Side-chain variation in a minibinder against a Campylobacterales thioesterase

The target is a thioesterase from Campylobacterales, or possibly one domain of it: MNIPHQEPIKFAKELLEVNKEFIKVKCEFSSLPTLPMLFEAAAQSSAGFSQEKEAKIGFLVSVKEVKLNKEPDTLEYVIKVEKNLEFGAVCEFSFNVFDLAENTNFATGVLTVMIQE

The starting minibinder has 87 residues: NKLGKTYTFEFDLEEIKKVAGITEEELVAEFPSYKDEAKKFVKAKNNPKIQDDAWEIIDEQLGKIDSEEDFQFAMKLIQILFGVFIR

The site combines an exposed strand edge, running from about target K56 to L68, with a neighbouring surface formed by target I9, F11 and the helix bearing P36, F39 and E40. Both binder strands pair with that edge, the first through residues 7 to 11 and the second through 85 and 87. The binder's first helix covers target F59, while its fourth and fifth helices meet the helical surface.

All structures and changes in binding described here come from computation, not experiment. Each mutant is made from, and compared with, the best design so far, called the parent. Residues belong to the binder unless marked as the target's.

1. L3->V with Y7->V has a strongly negative predicted effect, and the parent is kept. In the parent, L3 lies against target L68, N69 and K70, while Y7 covers target L35 and V66. The mutant cannot be placed reliably on the target, so its contacts are unknown. Valine may be too short at one or both positions, but the two mutations cannot be separated.

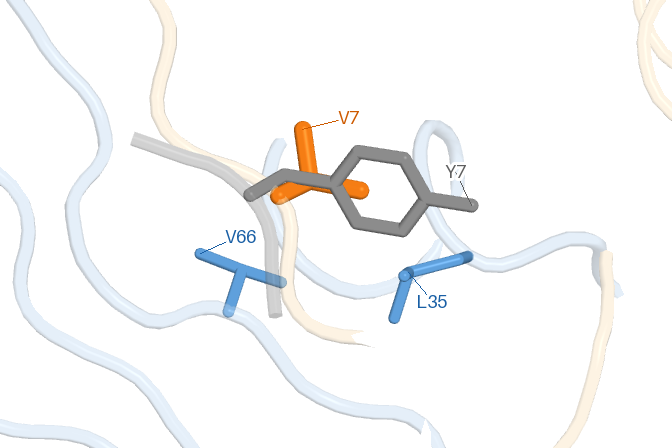
Y7->V beside target L35 and V66, with the old side chain in gray, the new one in orange and target residues in blue. Here and below, any dashes link polar atoms that lie close in one sampled model; the text follows the consensus of the predictions, so the two can differ.

2. F85->R is expected to give a stronger binder and is carried forward. The phenylalanine rests on target G58, F59, L60 and V113. Arginine keeps the backbone hydrogen bond and contact with target G58, and exchanges the other packing for a salt bridge to target E40. Pairing with this carboxylate plausibly outweighs the losses, which include the contact between R87 and target A47.

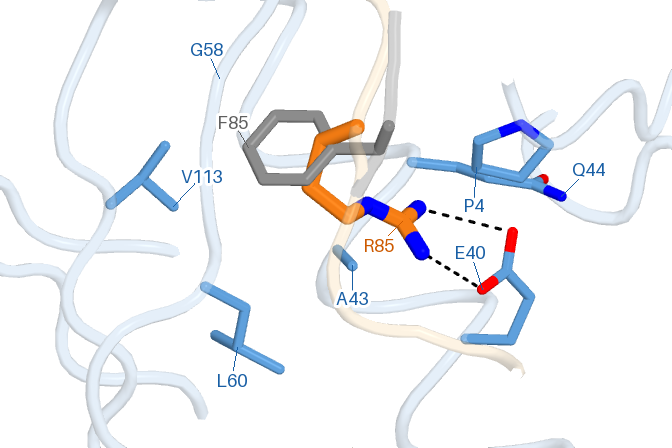
F85->R among target residues including E40, G58, L60 and V113.

3. With D59->M and I86->F, a much weaker binder is predicted, and neither mutation is retained. D59 sits against target T34 and P36, whereas I86 only grazes target P4, H5, A55 and K56. No dependable bound arrangement emerges for the mutant. Either larger side chain might crowd the interface, but the cause remains unresolved.

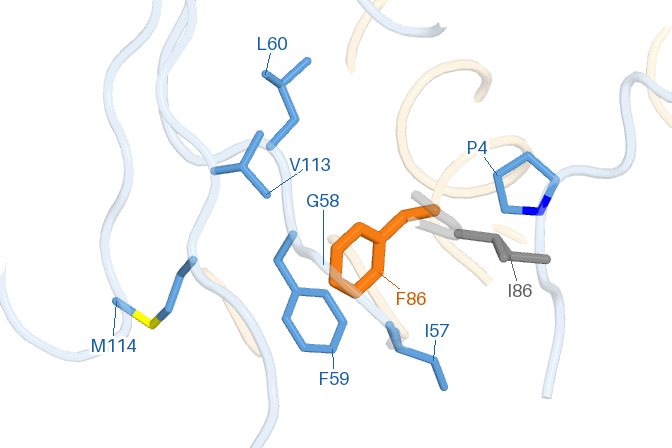
I86->F, with the mutant laid onto the parent's pose, near target P4, I57, G58 and F59.

4. For D52->L with R87->Q, the predicted effect is positive, and this mutant becomes the parent. D52 hardly reaches target I9, but leucine settles against target P8 and F11, the latter losing its contact with binder W55. Glutamine at 87 preserves hydrogen bonds to target S46 and the K56 backbone and still touches target I115, although it gives up the target's S46 backbone and F93. Replacing a charge with a nonpolar group beside proline and phenylalanine is a reasonable source of the gain, though neither mutation is tested alone.

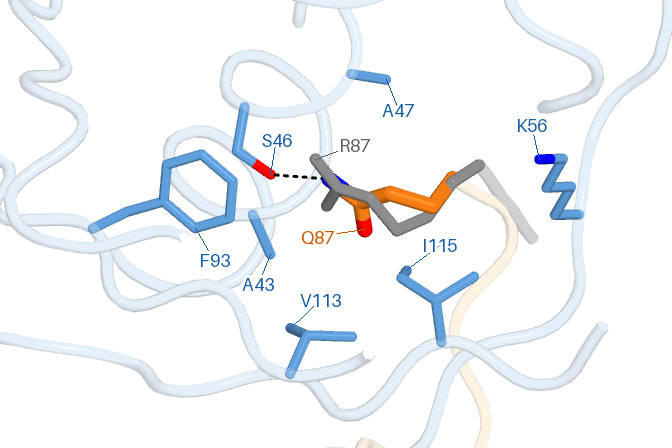
R87->Q with target S46, K56, F93 and I115.

5. I86->V leaves predicted binding about the same, so isoleucine stays. Both side chains touch target P4, which suggests that the extra carbon of isoleucine adds little here.

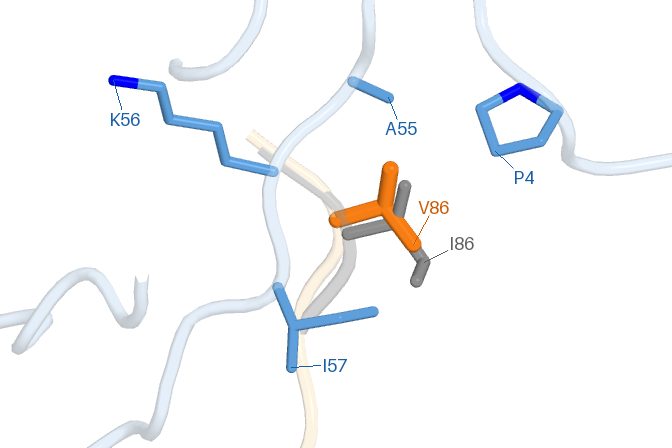
I86->V near target P4, A55, K56 and I57.

6. The predicted effect of F11->I with G83->M is large and negative, and the parent stands. Isoleucine maintains strand pairing and contact with target V61 but no longer reaches target L60. The backbone hydrogen bond from G83 to that same leucine disappears, and methionine makes only glancing contacts. L13 and K17 also leave target F59, and new contacts with target S62, V63 and M114 evidently do not compensate. A side chain at 83 may obstruct the close approach that glycine allows, although losing the ring at 11 could matter as much.

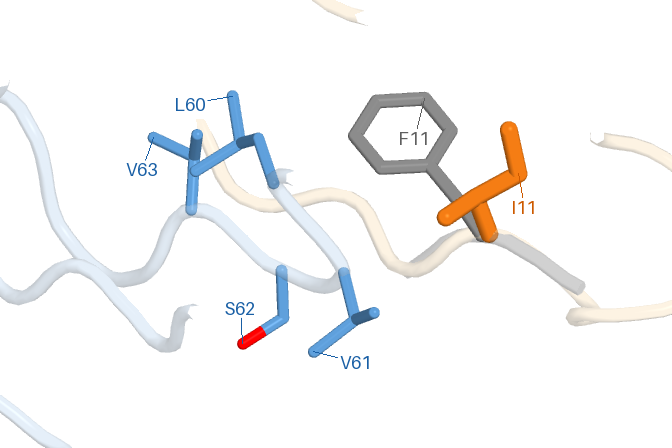
F11->I alongside target L60, V61, S62 and V63.

7. Combining Y7->F and F82->I is expected to give a weaker binder, and the pair is dropped. Without its hydroxyl, residue 7 keeps its strand pairing and its contact with target L35 but stops packing against target V66. Residue 82 changes more, leaving target P36, F39 and E40 for target L60, while neighbouring G83 loses its backbone hydrogen bond. A short, branched side chain may substitute poorly for a ring lying across the target helix, though its share of the loss is not isolated.

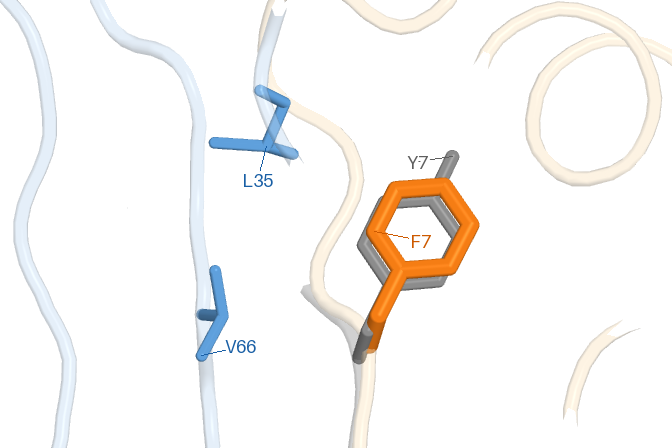
Y7->F next to target L35 and V66.

8. W55->I with Q87->D is predicted to be roughly neutral, leaving the parent in place. Isoleucine still meets target P36 and M37 and trades target I9 and E40 for target F11. Aspartate retains only the backbone bond to target K56, losing target S46 and I115. Elsewhere, E10 gains a salt bridge to target K64. Either gains offset losses, or the lost side-chain contacts contribute little.

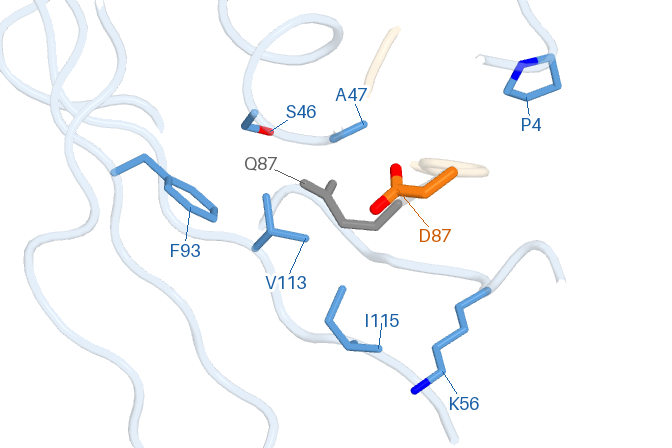
Q87->D with target S46, K56, F93 and I115.

9. Little change is predicted for F82->M with R85->Y, and neither is adopted. Methionine holds on to target F39 and E40 but not P36. Tyrosine forfeits the salt bridge, yet keeps the backbone bond to target G58, packs against target A43, F59, V113 and I115, and hydrogen-bonds to target S46. In this combination, broader packing with a polar anchor appears able to replace the charge pair.

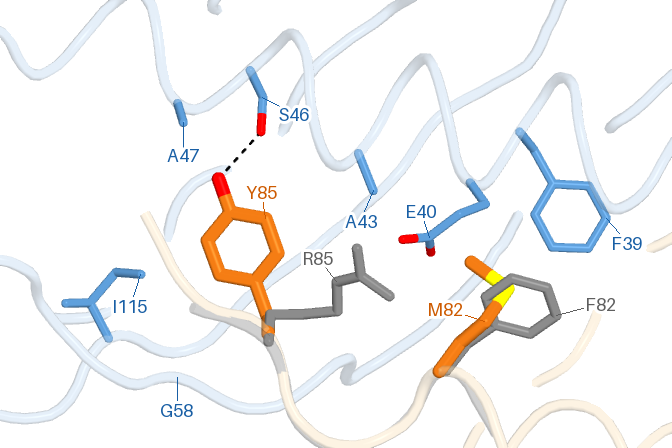
R85->Y and F82->M amid target F39, E40, A43, S46, G58 and I115.

10. The mutant carrying Y7->V and R85->H is expected to be a far weaker binder and is set aside. Both positions keep their backbone hydrogen bonds. However, valine loses the packing against target L35 and V66, and histidine touches target A43 while giving up target L60 and the salt bridge to target E40. Strand pairing alone thus seems insufficient. Y7->V also occurs in mutant 1, which casts suspicion on it without proving it responsible.

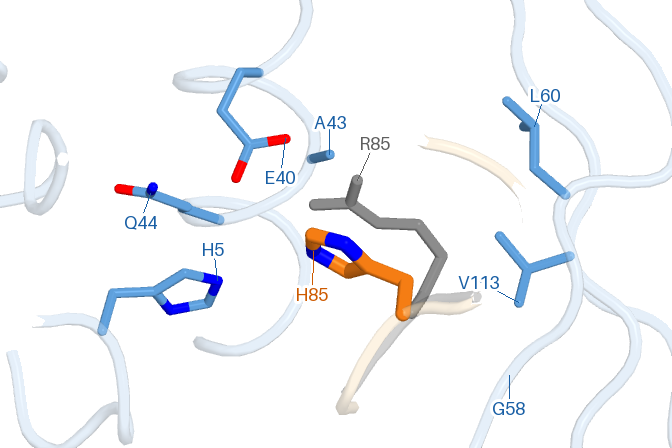
R85->H near target E40, A43, G58 and L60.

11. K2->V together with W55->Y has a positive predicted effect, and both pass into the new parent. Lysine only brushes target L68, whereas valine rests on target L35. Tyrosine meets the same target residues as tryptophan, namely I9, P36, M37 and E40. In addition, L3 reaches target E71 and F9 packs against target V63. Extra nonpolar cover for target L35 may explain the gain, but a better fit at 55 cannot be excluded.

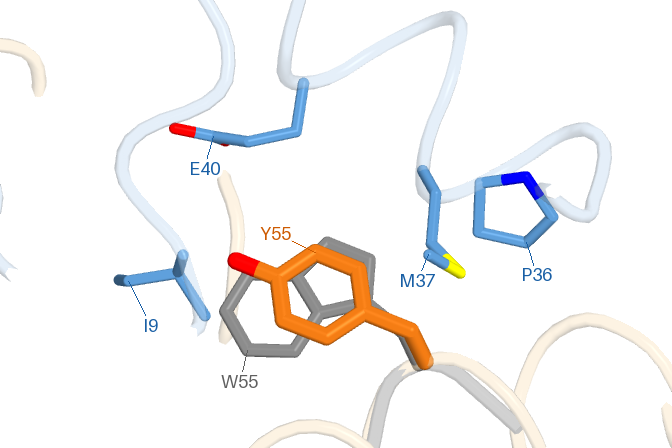
W55->Y against target I9, P36, M37 and E40.

12. Y7->L is expected to bind about as well as the parent, which is retained. Leucine preserves the backbone bonds to target E65 and V66 and packs against target V63 instead of L35, while the newly gained contacts of L3 and F9 lapse. A ring is apparently dispensable at 7, at least in a parent whose V2 also covers target L35.

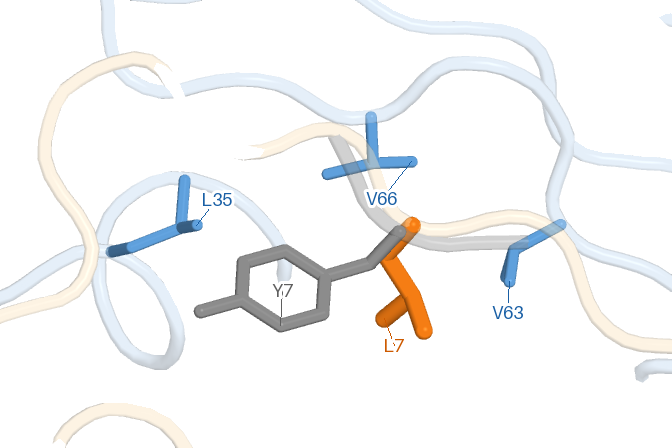
Y7->L with target L35, V63 and V66.

13. D36->E has no appreciable predicted effect and is not carried forward. The position lies in the binder's third helix, where neither acid makes a lasting contact with the target.

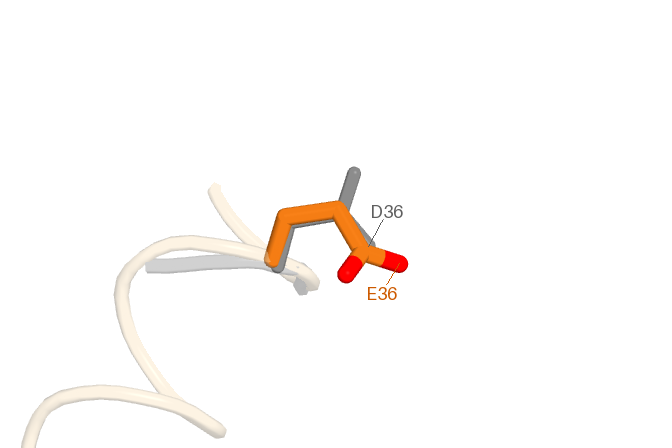
D36->E, with no target residue near enough to be drawn.

14. With E10->A and L13->S, predicted binding is essentially unchanged, and the parent remains. Residue 10 only skims target V61 and S62 in either form, and serine at 13 still touches target F59. I16 shifts from target V61 to L60, while V84 and R85 lose packing against target F59 and G58, respectively. Neither larger side chain appears essential.

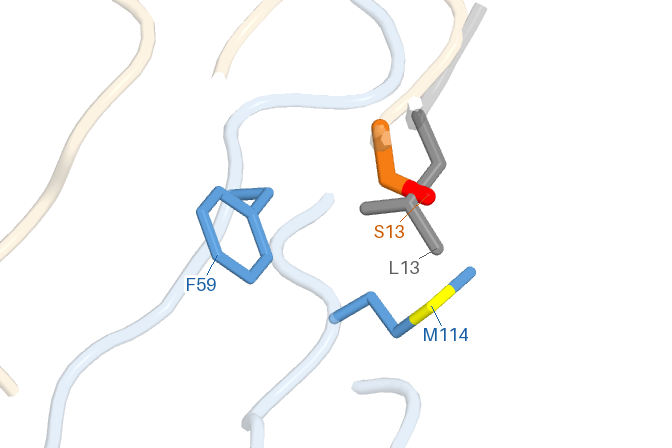
L13->S beside target F59 and M114.

15. The predicted effect of F9->Y is neutral, so phenylalanine is kept. The backbone bond to target V63 survives, although the packing against that valine is lost, as is the contact of L3 with target E71. As in mutant 12, these two contacts seem to count for little.

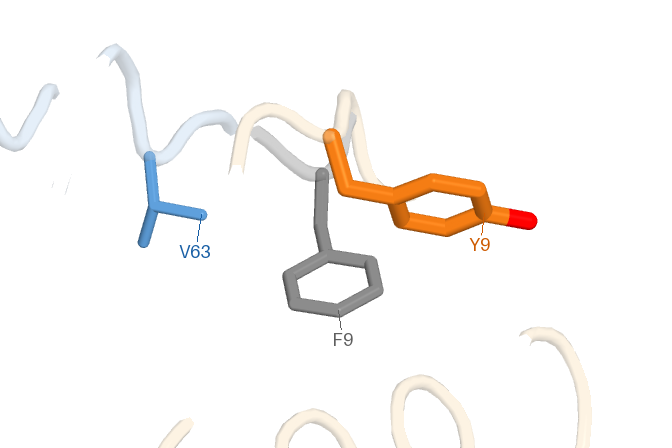
F9->Y next to target V63.

16. E10->T with F11->E is expected to produce a much weaker binder and is rejected. Residue 10 remains marginal, but residue 11 loses its packing against target L60 and V61 and its backbone bond to the latter, touching target M114 instead. The binder's N-terminus also rearranges: V2 moves from target L35 to K67, and L3 leaves target L68 and N69 for V63 and V66. A carboxylate probably suits this nonpolar patch poorly and displaces the strand, although threonine may contribute.

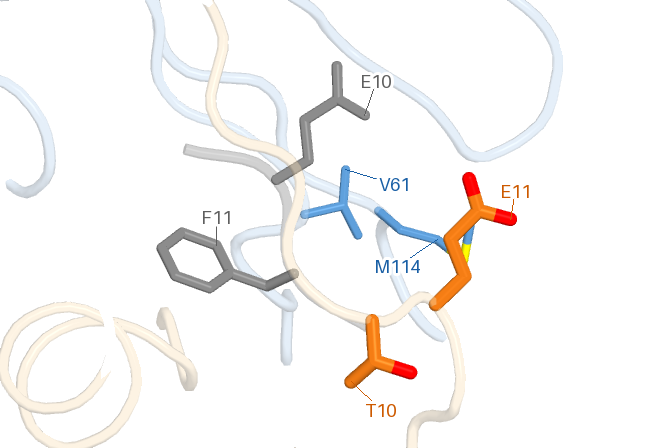
F11->E and E10->T near target V61 and M114, with the parent laid onto the mutant's pose.

The best design overall is mutant 11, which carries K2->V, D52->L, W55->Y, F85->R and R87->Q. It is expected to be a much stronger binder than the starting design, and its interface is modelled with confidence.

Its sequence is: NVLGKTYTFEFDLEEIKKVAGITEEELVAEFPSYKDEAKKFVKAKNNPKIQLDAYEIIDEQLGKIDSEEDFQFAMKLIQILFGVRIQ

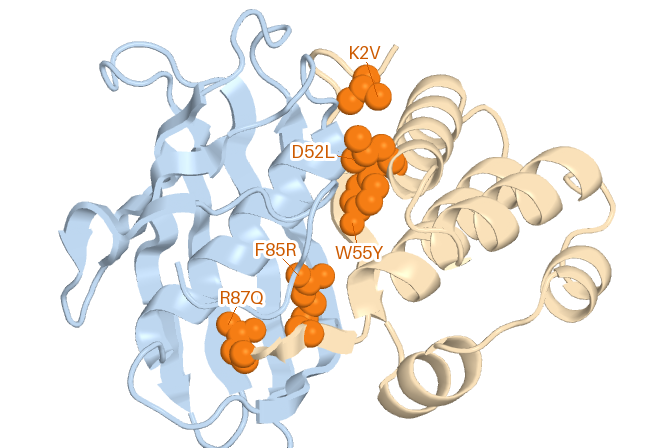
The whole final complex, with the target in pale blue, the binder in pale orange and side chains that differ from the start as orange spheres.

The predictions favor a binder that pairs with the target's strand edge through the backbones of residues 4, 7, 9, 11, 83, 85 and 87, and supports that pairing with nonpolar side chains. They favor keeping phenylalanine at 11 over target L60 and V61, glycine at 83, and tyrosine or leucine at 7. Around the target helix and the adjoining loop, the preferred combination is valine at 2, leucine at 52, tyrosine at 55 and phenylalanine at 82. Arginine at 85, facing target E40, is the only gain traced to a single mutation, although tyrosine there serves about equally when paired with methionine at 82. Glutamine suits position 87, and positions 9, 10, 13, 36 and 86 each accept at least one alternative.

The predictions disfavor shortening residue 7 to valine, replacing the ring at 11 with an acid or a branched side chain, and placing isoleucine at 82, methionine at 83 or histidine at 85. They also disfavor enlarging 59 and 86 together. All of these cautions come from double mutants, so they apply most securely to the combinations examined.